Side-chain swaps in a nanobody against a PepSY domain-containing protein

The target was a PepSY domain-containing protein from Alphaproteobacteria: MKVFATALLLFFAATGLASANCLSQAEARAVVASGQAQPLGAVAGQAGGEIIKAQLCRQGGGYVYVLSVLKNGQVTNVTVNANR

The starting nanobody, numbered sequentially along its chain, was: DVQLVESGGGLVQPGGSLRLSCAASGFIFSIDVMGWFRQAPGKEREFIGSIDVSDGETFYAVSEKGRFTISRDNSKNTLYLQMNSLRPEDTAVYYCAAISLGSVNSDFYWGQGTLVTVSS

Every structure and outcome here came from a model's prediction, not from an experiment.

Round 1. With D52W, E57N, S106Q and F108V, the binder was predicted to hold the target less firmly than the starting design, the initial reference. Its Asp52 had formed a salt bridge with target Lys53, Ser106 had hydrogen-bonded to the backbone of target Val75, and Phe108 had rested against target Leu70 and Val75. The variant could not be placed reliably, and no single swap could be blamed.

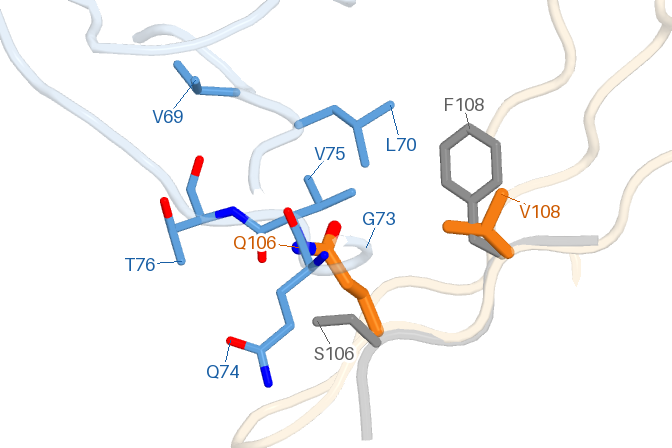
S106Q and F108V overlaid on the earlier pose near target Leu70 and Val75, with old side chains gray, new ones orange and target residues blue. In every panel, a dashed line is a polar contact in that particular model; the text counts only contacts that most of the models share.

Round 2. After E57K, affinity was expected to decrease. Binder Glu57, in CDR2, had only grazed target Ser24 and Gln25, yet reversing its charge left no dependable binding geometry. Such light contacts did not explain the loss, though a positive charge may be unwelcome there.

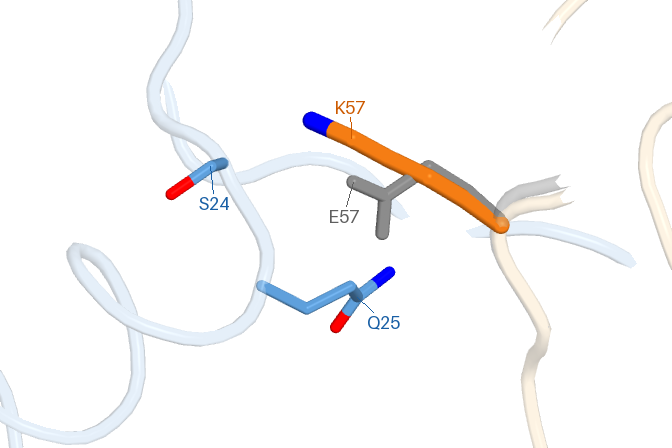
E57K overlaid on the earlier pose, beside target Ser24 and Gln25.

Round 3. The variant with F59K, L101F and F108Y behaved as a compromised binder in the prediction. Binder Phe59 had nestled among target Leu40, Ile51, Ile52, Lys53 and Ala54, while Leu101 and Phe108 met target Val75. The new arrangement was uncertain. A charged lysine plausibly suited that largely nonpolar patch poorly, but it was not tested alone.

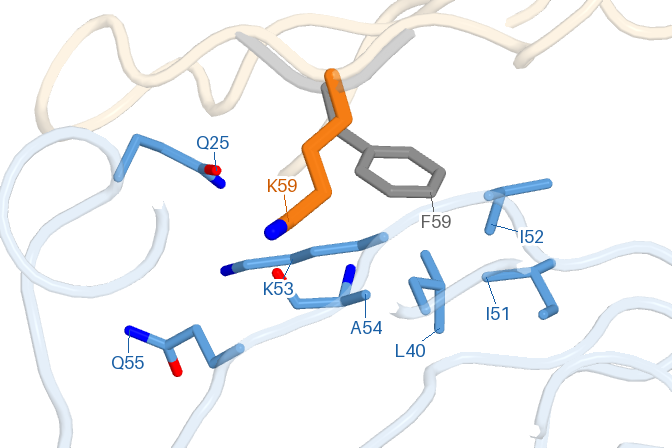
F59K overlaid on the earlier pose, with target Leu40 and Ile51 through Gln55.

Round 4. It seemed that T58S, F59L and F108R left predicted affinity lower. The binder gave up the rings at both 59 and 108 and found no convincing placement. Leucine offers less surface than phenylalanine, and arginine would bring charge toward target Leu70 and Val75, so either could have hurt.

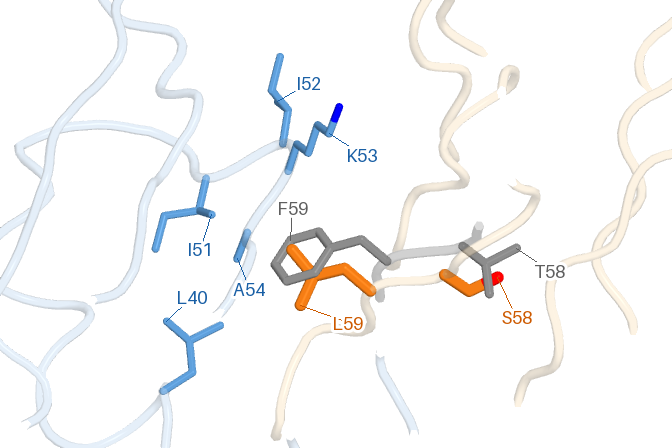
F59L and T58S, with target Leu40 and Ile51 through Ala54.

Round 5. With F108I, the modelled binder held the target more firmly, and it became the reference. Where the CDR3 phenylalanine had pressed against target Leu70 and Val75, isoleucine only brushed target Leu70 and Gly73. Extra contact therefore did not explain the gain. Perhaps a smaller but still nonpolar side chain let the loop settle more comfortably.

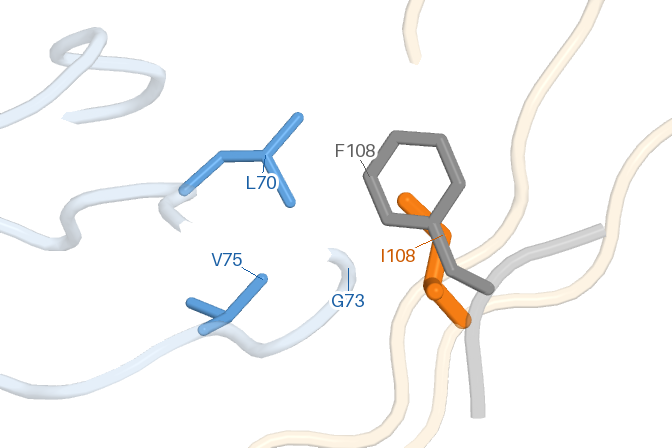
F108I beside target Leu70, Gly73 and Val75.

Round 6. Given V33I, E57D and T58I, affinity was expected to increase, and all three were carried forward. Binder Glu57 had leaned on target Gln25, whereas the shorter Asp57 hydrogen-bonded to it with the same charge. The new isoleucines made only light contact. Elsewhere, binder Phe37 gained contact with target Glu50 and Ile52, and the binder's Ser106 backbone bonded to target Gln74, although Ile99 left target Ile52. The Asp57 bond was a plausible contributor, but it was not isolated.

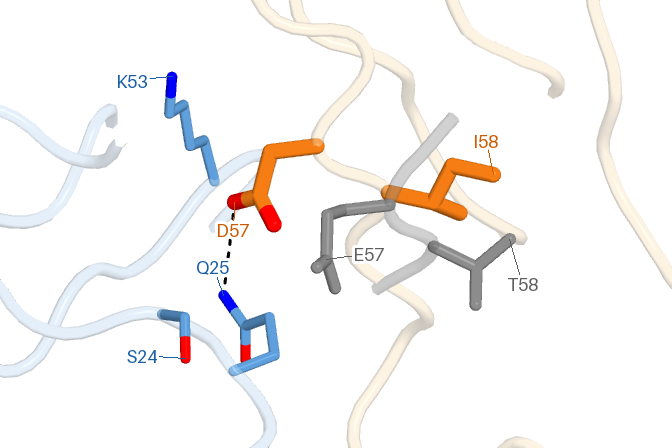
E57D and T58I, with target Ser24, Gln25 and Lys53.

Round 7. Variant I108L was modelled as a poorer binder than the new reference. Leucine kept isoleucine's contact with target Gly73 and added Leu70, but binder Phe37 came away from target Ile52. Since these side chains are isomers, shape apparently mattered: moving the branch point may have gained a local contact at the expense of framework packing.

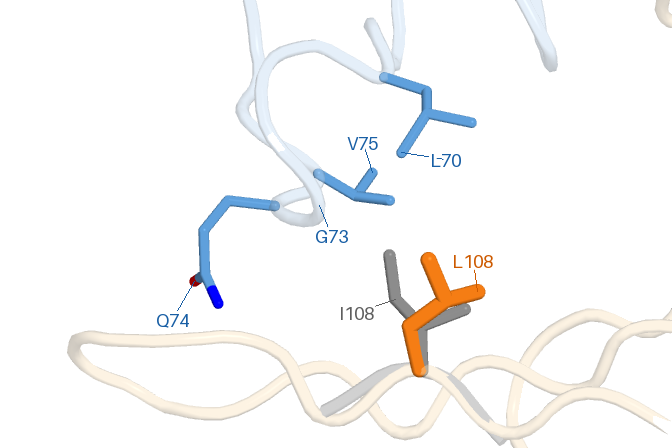
I108L beside target Leu70, Gly73, Gln74 and Val75.

Round 8. S54N, D55N and S106I appeared to leave computed affinity much lower, with no trustworthy placement. Binder Ser54 and Asp55 had made no lasting contact, but Ser106 had hydrogen-bonded to target Gln74 and the Val75 backbone. Isoleucine has no hydroxyl, which offered one possible cause without clearing the other swaps.

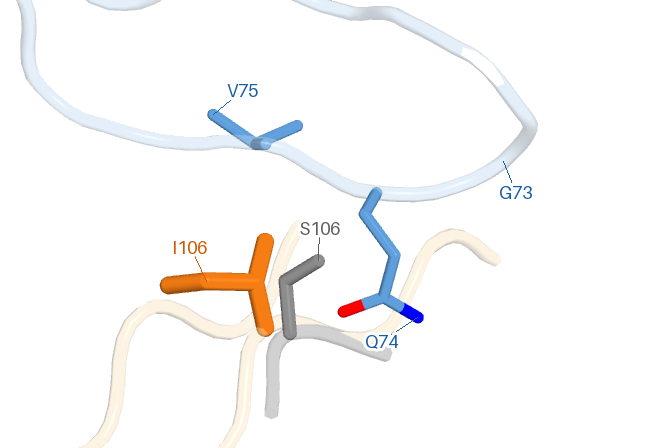
S106I overlaid on the earlier pose, with target Gly73, Gln74 and Val75.

Round 9. With S54H, D55N and D57T, the binder was predicted to hold the target far less firmly. Its position became uncertain, and Asp57, the hydrogen-bond partner of target Gln25, was gone. That might have mattered, though this variant also shared D55N with the previous one.

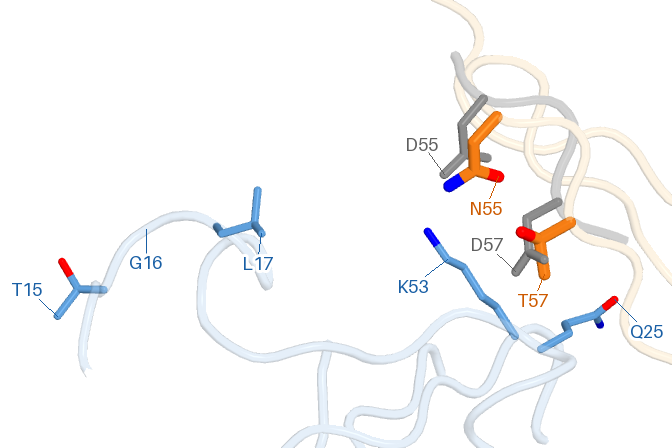
D57T and D55N near target Gly16, Gln25 and Lys53.

Round 10. With D55N alone, affinity was expected to fall sharply. Binder Asp55 had no steady partner on the target, yet exchanging its carboxylate for a neutral amide left no reliable complex. The contacts did not explain this; CDR2 shape or longer-range electrostatics might. This swap could have been enough to account for rounds 8 and 9.

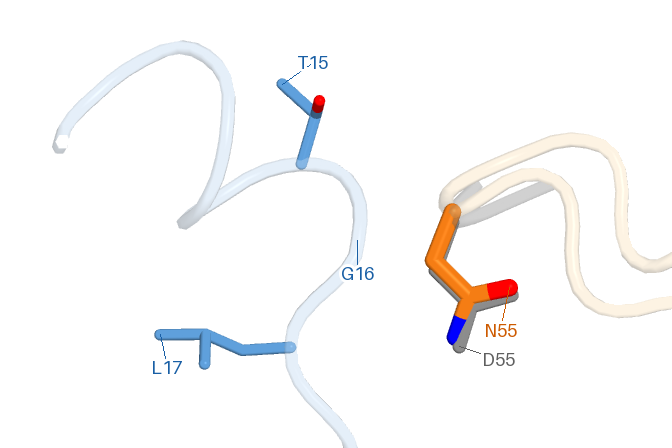
D55N overlaid on the earlier pose, near target Thr15, Gly16 and Leu17.

Round 11. The variant with S54A, S103R, N105R and D107R behaved as an improved binder in the prediction and became the reference. Binder Asn105 had skimmed target Gln74, and the longer Arg105 lay against it. The other swapped positions made no steady contact before or after, and binder Phe37 lost target Glu50. Better reach or a more positive CDR3 could have helped, but the credit belonged to the group.

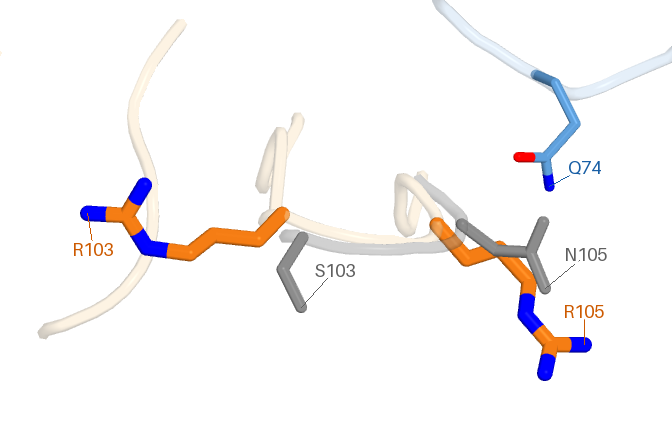
N105R and S103R, with target Gln74.

Round 12. It seemed that D52E, D55S, I58V and F59W left predicted affinity far lower. Binder Glu52 kept the negative charge but lost the salt bridge to target Lys53, and Trp59 met only target Lys53 and Gln55. The binder shifted, with Phe37 losing target Leu70 and Phe47 losing target Glu50. The larger side chains may not have fitted, although Asp55 had been removed too.

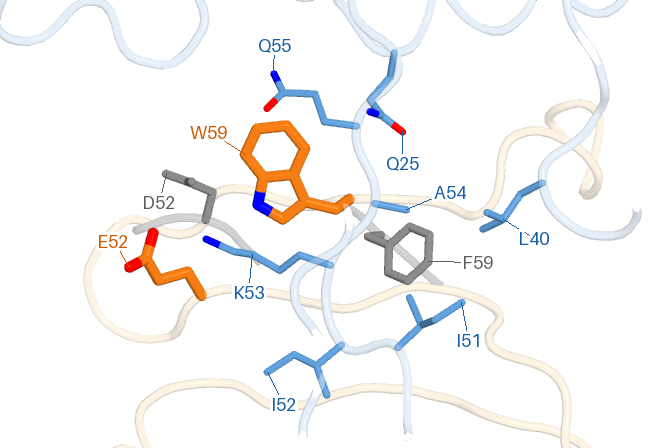
F59W and D52E, with target Leu40 and Ile51 through Gln55.

Round 13. With D55Q, D57S, F59I and R105Y, the modelled binder held the target much less firmly. In a shifted complex, its Ile59 missed target Leu40 and Ile52, which phenylalanine had reached, and Tyr105 lost arginine's contact with target Gln74. Binder Ser57 still bonded to target Gln25, through its own backbone. Thinner nonpolar coverage probably compounded the loss of Asp55.

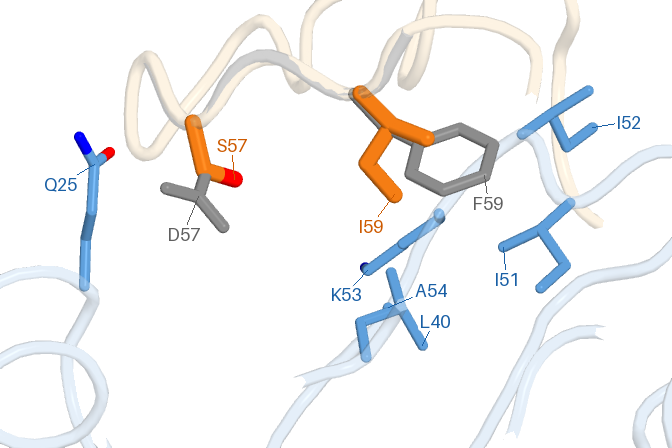
F59I and D57S, with the old binder overlaid on the new pose, near target Gln25, Leu40 and Ile51 through Ala54.

Round 14. Following D55N, D57Q and F59S, affinity was expected to drop steeply. No credible binding geometry emerged. A small polar serine could hardly cover the patch around target Leu40 and Ile51 as Phe59 had, but D55N had already been damaging alone, so the cost of the other swaps stayed unknown.

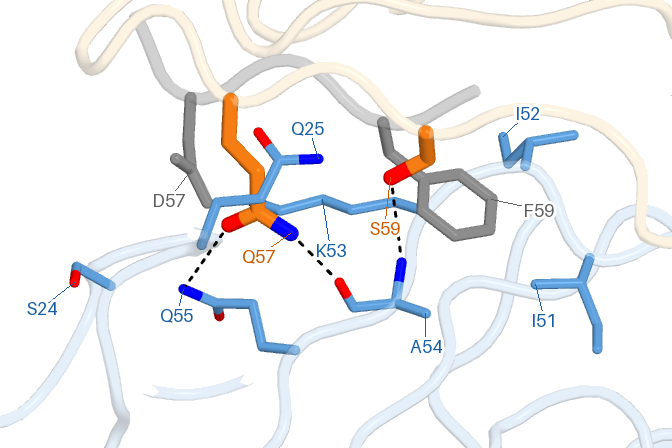
F59S and D57Q, with target Gln25 and Ile51 through Gln55.

Round 15. The variant with F59W, S106N and I108L was modelled as a severely compromised binder. Its Trp59 again traded the nonpolar patch for target Lys53 and Gln55 alone, while Asn106 bonded to the backbone of target Gly73 instead of to Gln74 and Val75. The binder moved, and Asp57 lost its bond to target Gln25. Asp55 was intact here, which suggested that disturbing these direct contacts was costly in itself.

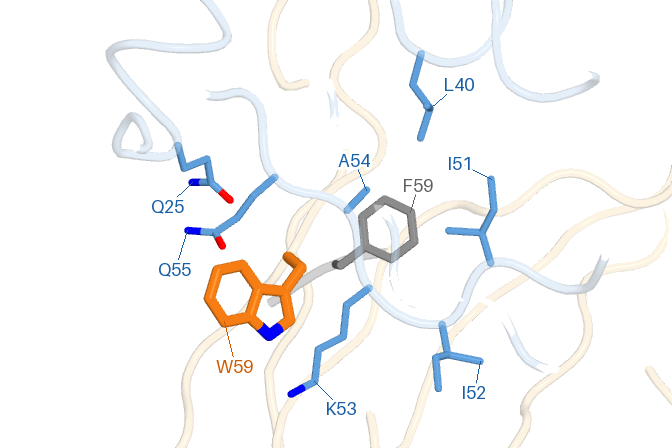
F59W beside target Gln25, Leu40 and Ile51 through Gln55.

Round 16. D55G, S106I and I108L appeared to leave computed affinity much lower, and the binder could not be positioned with confidence. The swaps removed its Asp55 carboxylate and the hydroxyl facing target Gln74 and Val75, and repeated the leucine of round 7. Any of these could have contributed.

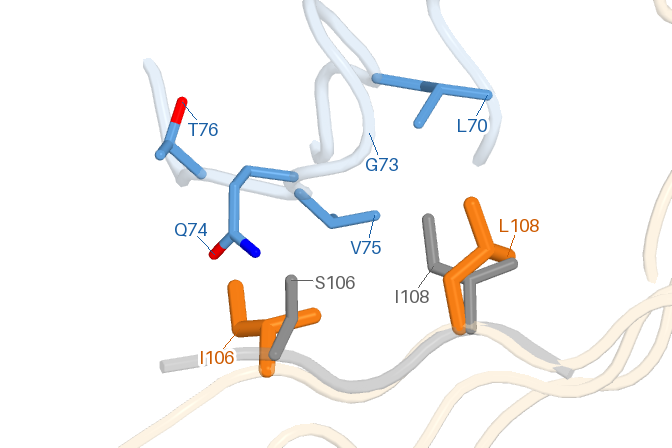
S106I and I108L overlaid on the earlier pose, with target Leu70 and Gly73 through Thr76.

Round 17. With D57F, I58Y and S106K, the binder was predicted to hold the target far less firmly. Its Phe57 still lay against target Gln25, and Lys106 against target Val75 and Thr76, but the hydrogen bonds at both positions vanished. Tyr58 made no lasting contact, and the complex rearranged. Bulk was apparently no substitute for well-placed polar groups.

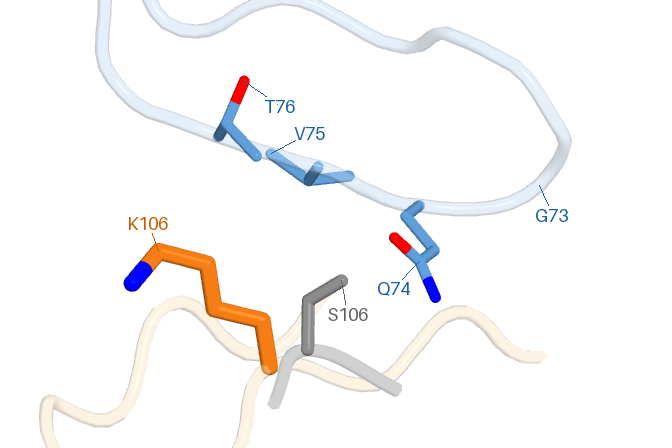
S106K beside target Gly73 through Thr76.

Round 18. After D55Y, I58T and I108L, affinity was expected to decrease greatly. Binder Tyr55 lacked aspartate's faint contact with target Gly16, Thr58 still grazed target Gln25, and Leu108 kept target Gly73 but not Val75. Binder Phe37 and Val62 lost target Ile52 and Leu40 respectively, and the Asp57 hydrogen bond broke. The earlier single swaps made positions 55 and 108 the likelier causes.

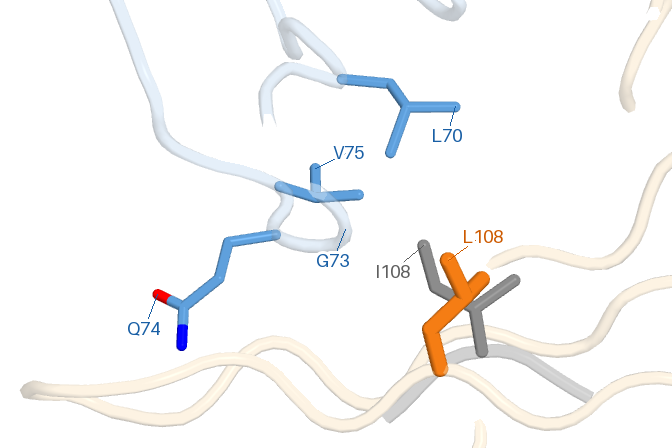
I108L with target Leu70, Gly73, Gln74 and Val75.

The best design overall was the reference from round 11, carrying V33I, S54A, E57D, T58I, S103R, N105R, D107R and F108I. It was predicted to bind far better than the start, with moderate confidence in its interface. Its sequence was: DVQLVESGGGLVQPGGSLRLSCAASGFIFSIDIMGWFRQAPGKEREFIGSIDVADGDIFYAVSEKGRFTISRDNSKNTLYLQMNSLRPEDTAVYYCAAISLGRVRSRIYWGQGTLVTVSS

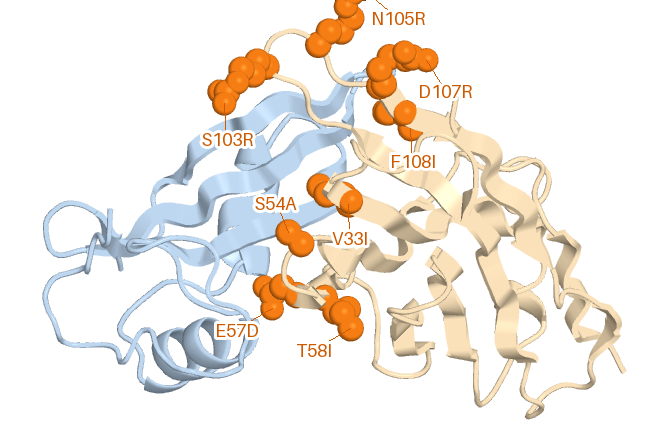
The whole final complex, with the target pale blue, the binder pale orange and side chains that differ from the start as orange spheres.

Against this target, the predictions favored nonpolar coverage of Leu40 and the strand from Glu50 to Ala54. Binder Phe59 supplied much of it, helped by framework Phe37, Phe47 and Val62. Around that, they favored short polar side chains on the binder: Ser50 for the backbone of target Ile52, Asp52 for target Lys53 and Asp57 for target Gln25. In CDR3, the preferred design used Ser106 to hydrogen-bond with target Gln74 and Val75, Arg105 to reach target Gln74, and Ile99, Leu101 and Ile108 to surround target Val75.

The clearest preferences came from single swaps in the binder: isoleucine over phenylalanine or leucine at 108, no lysine at 57, and aspartate over asparagine at 55, despite its scant contact. The predictions also disfavored every variant that replaced Phe59 or enlarged Asp52 or Ser106, although those swaps always came with others.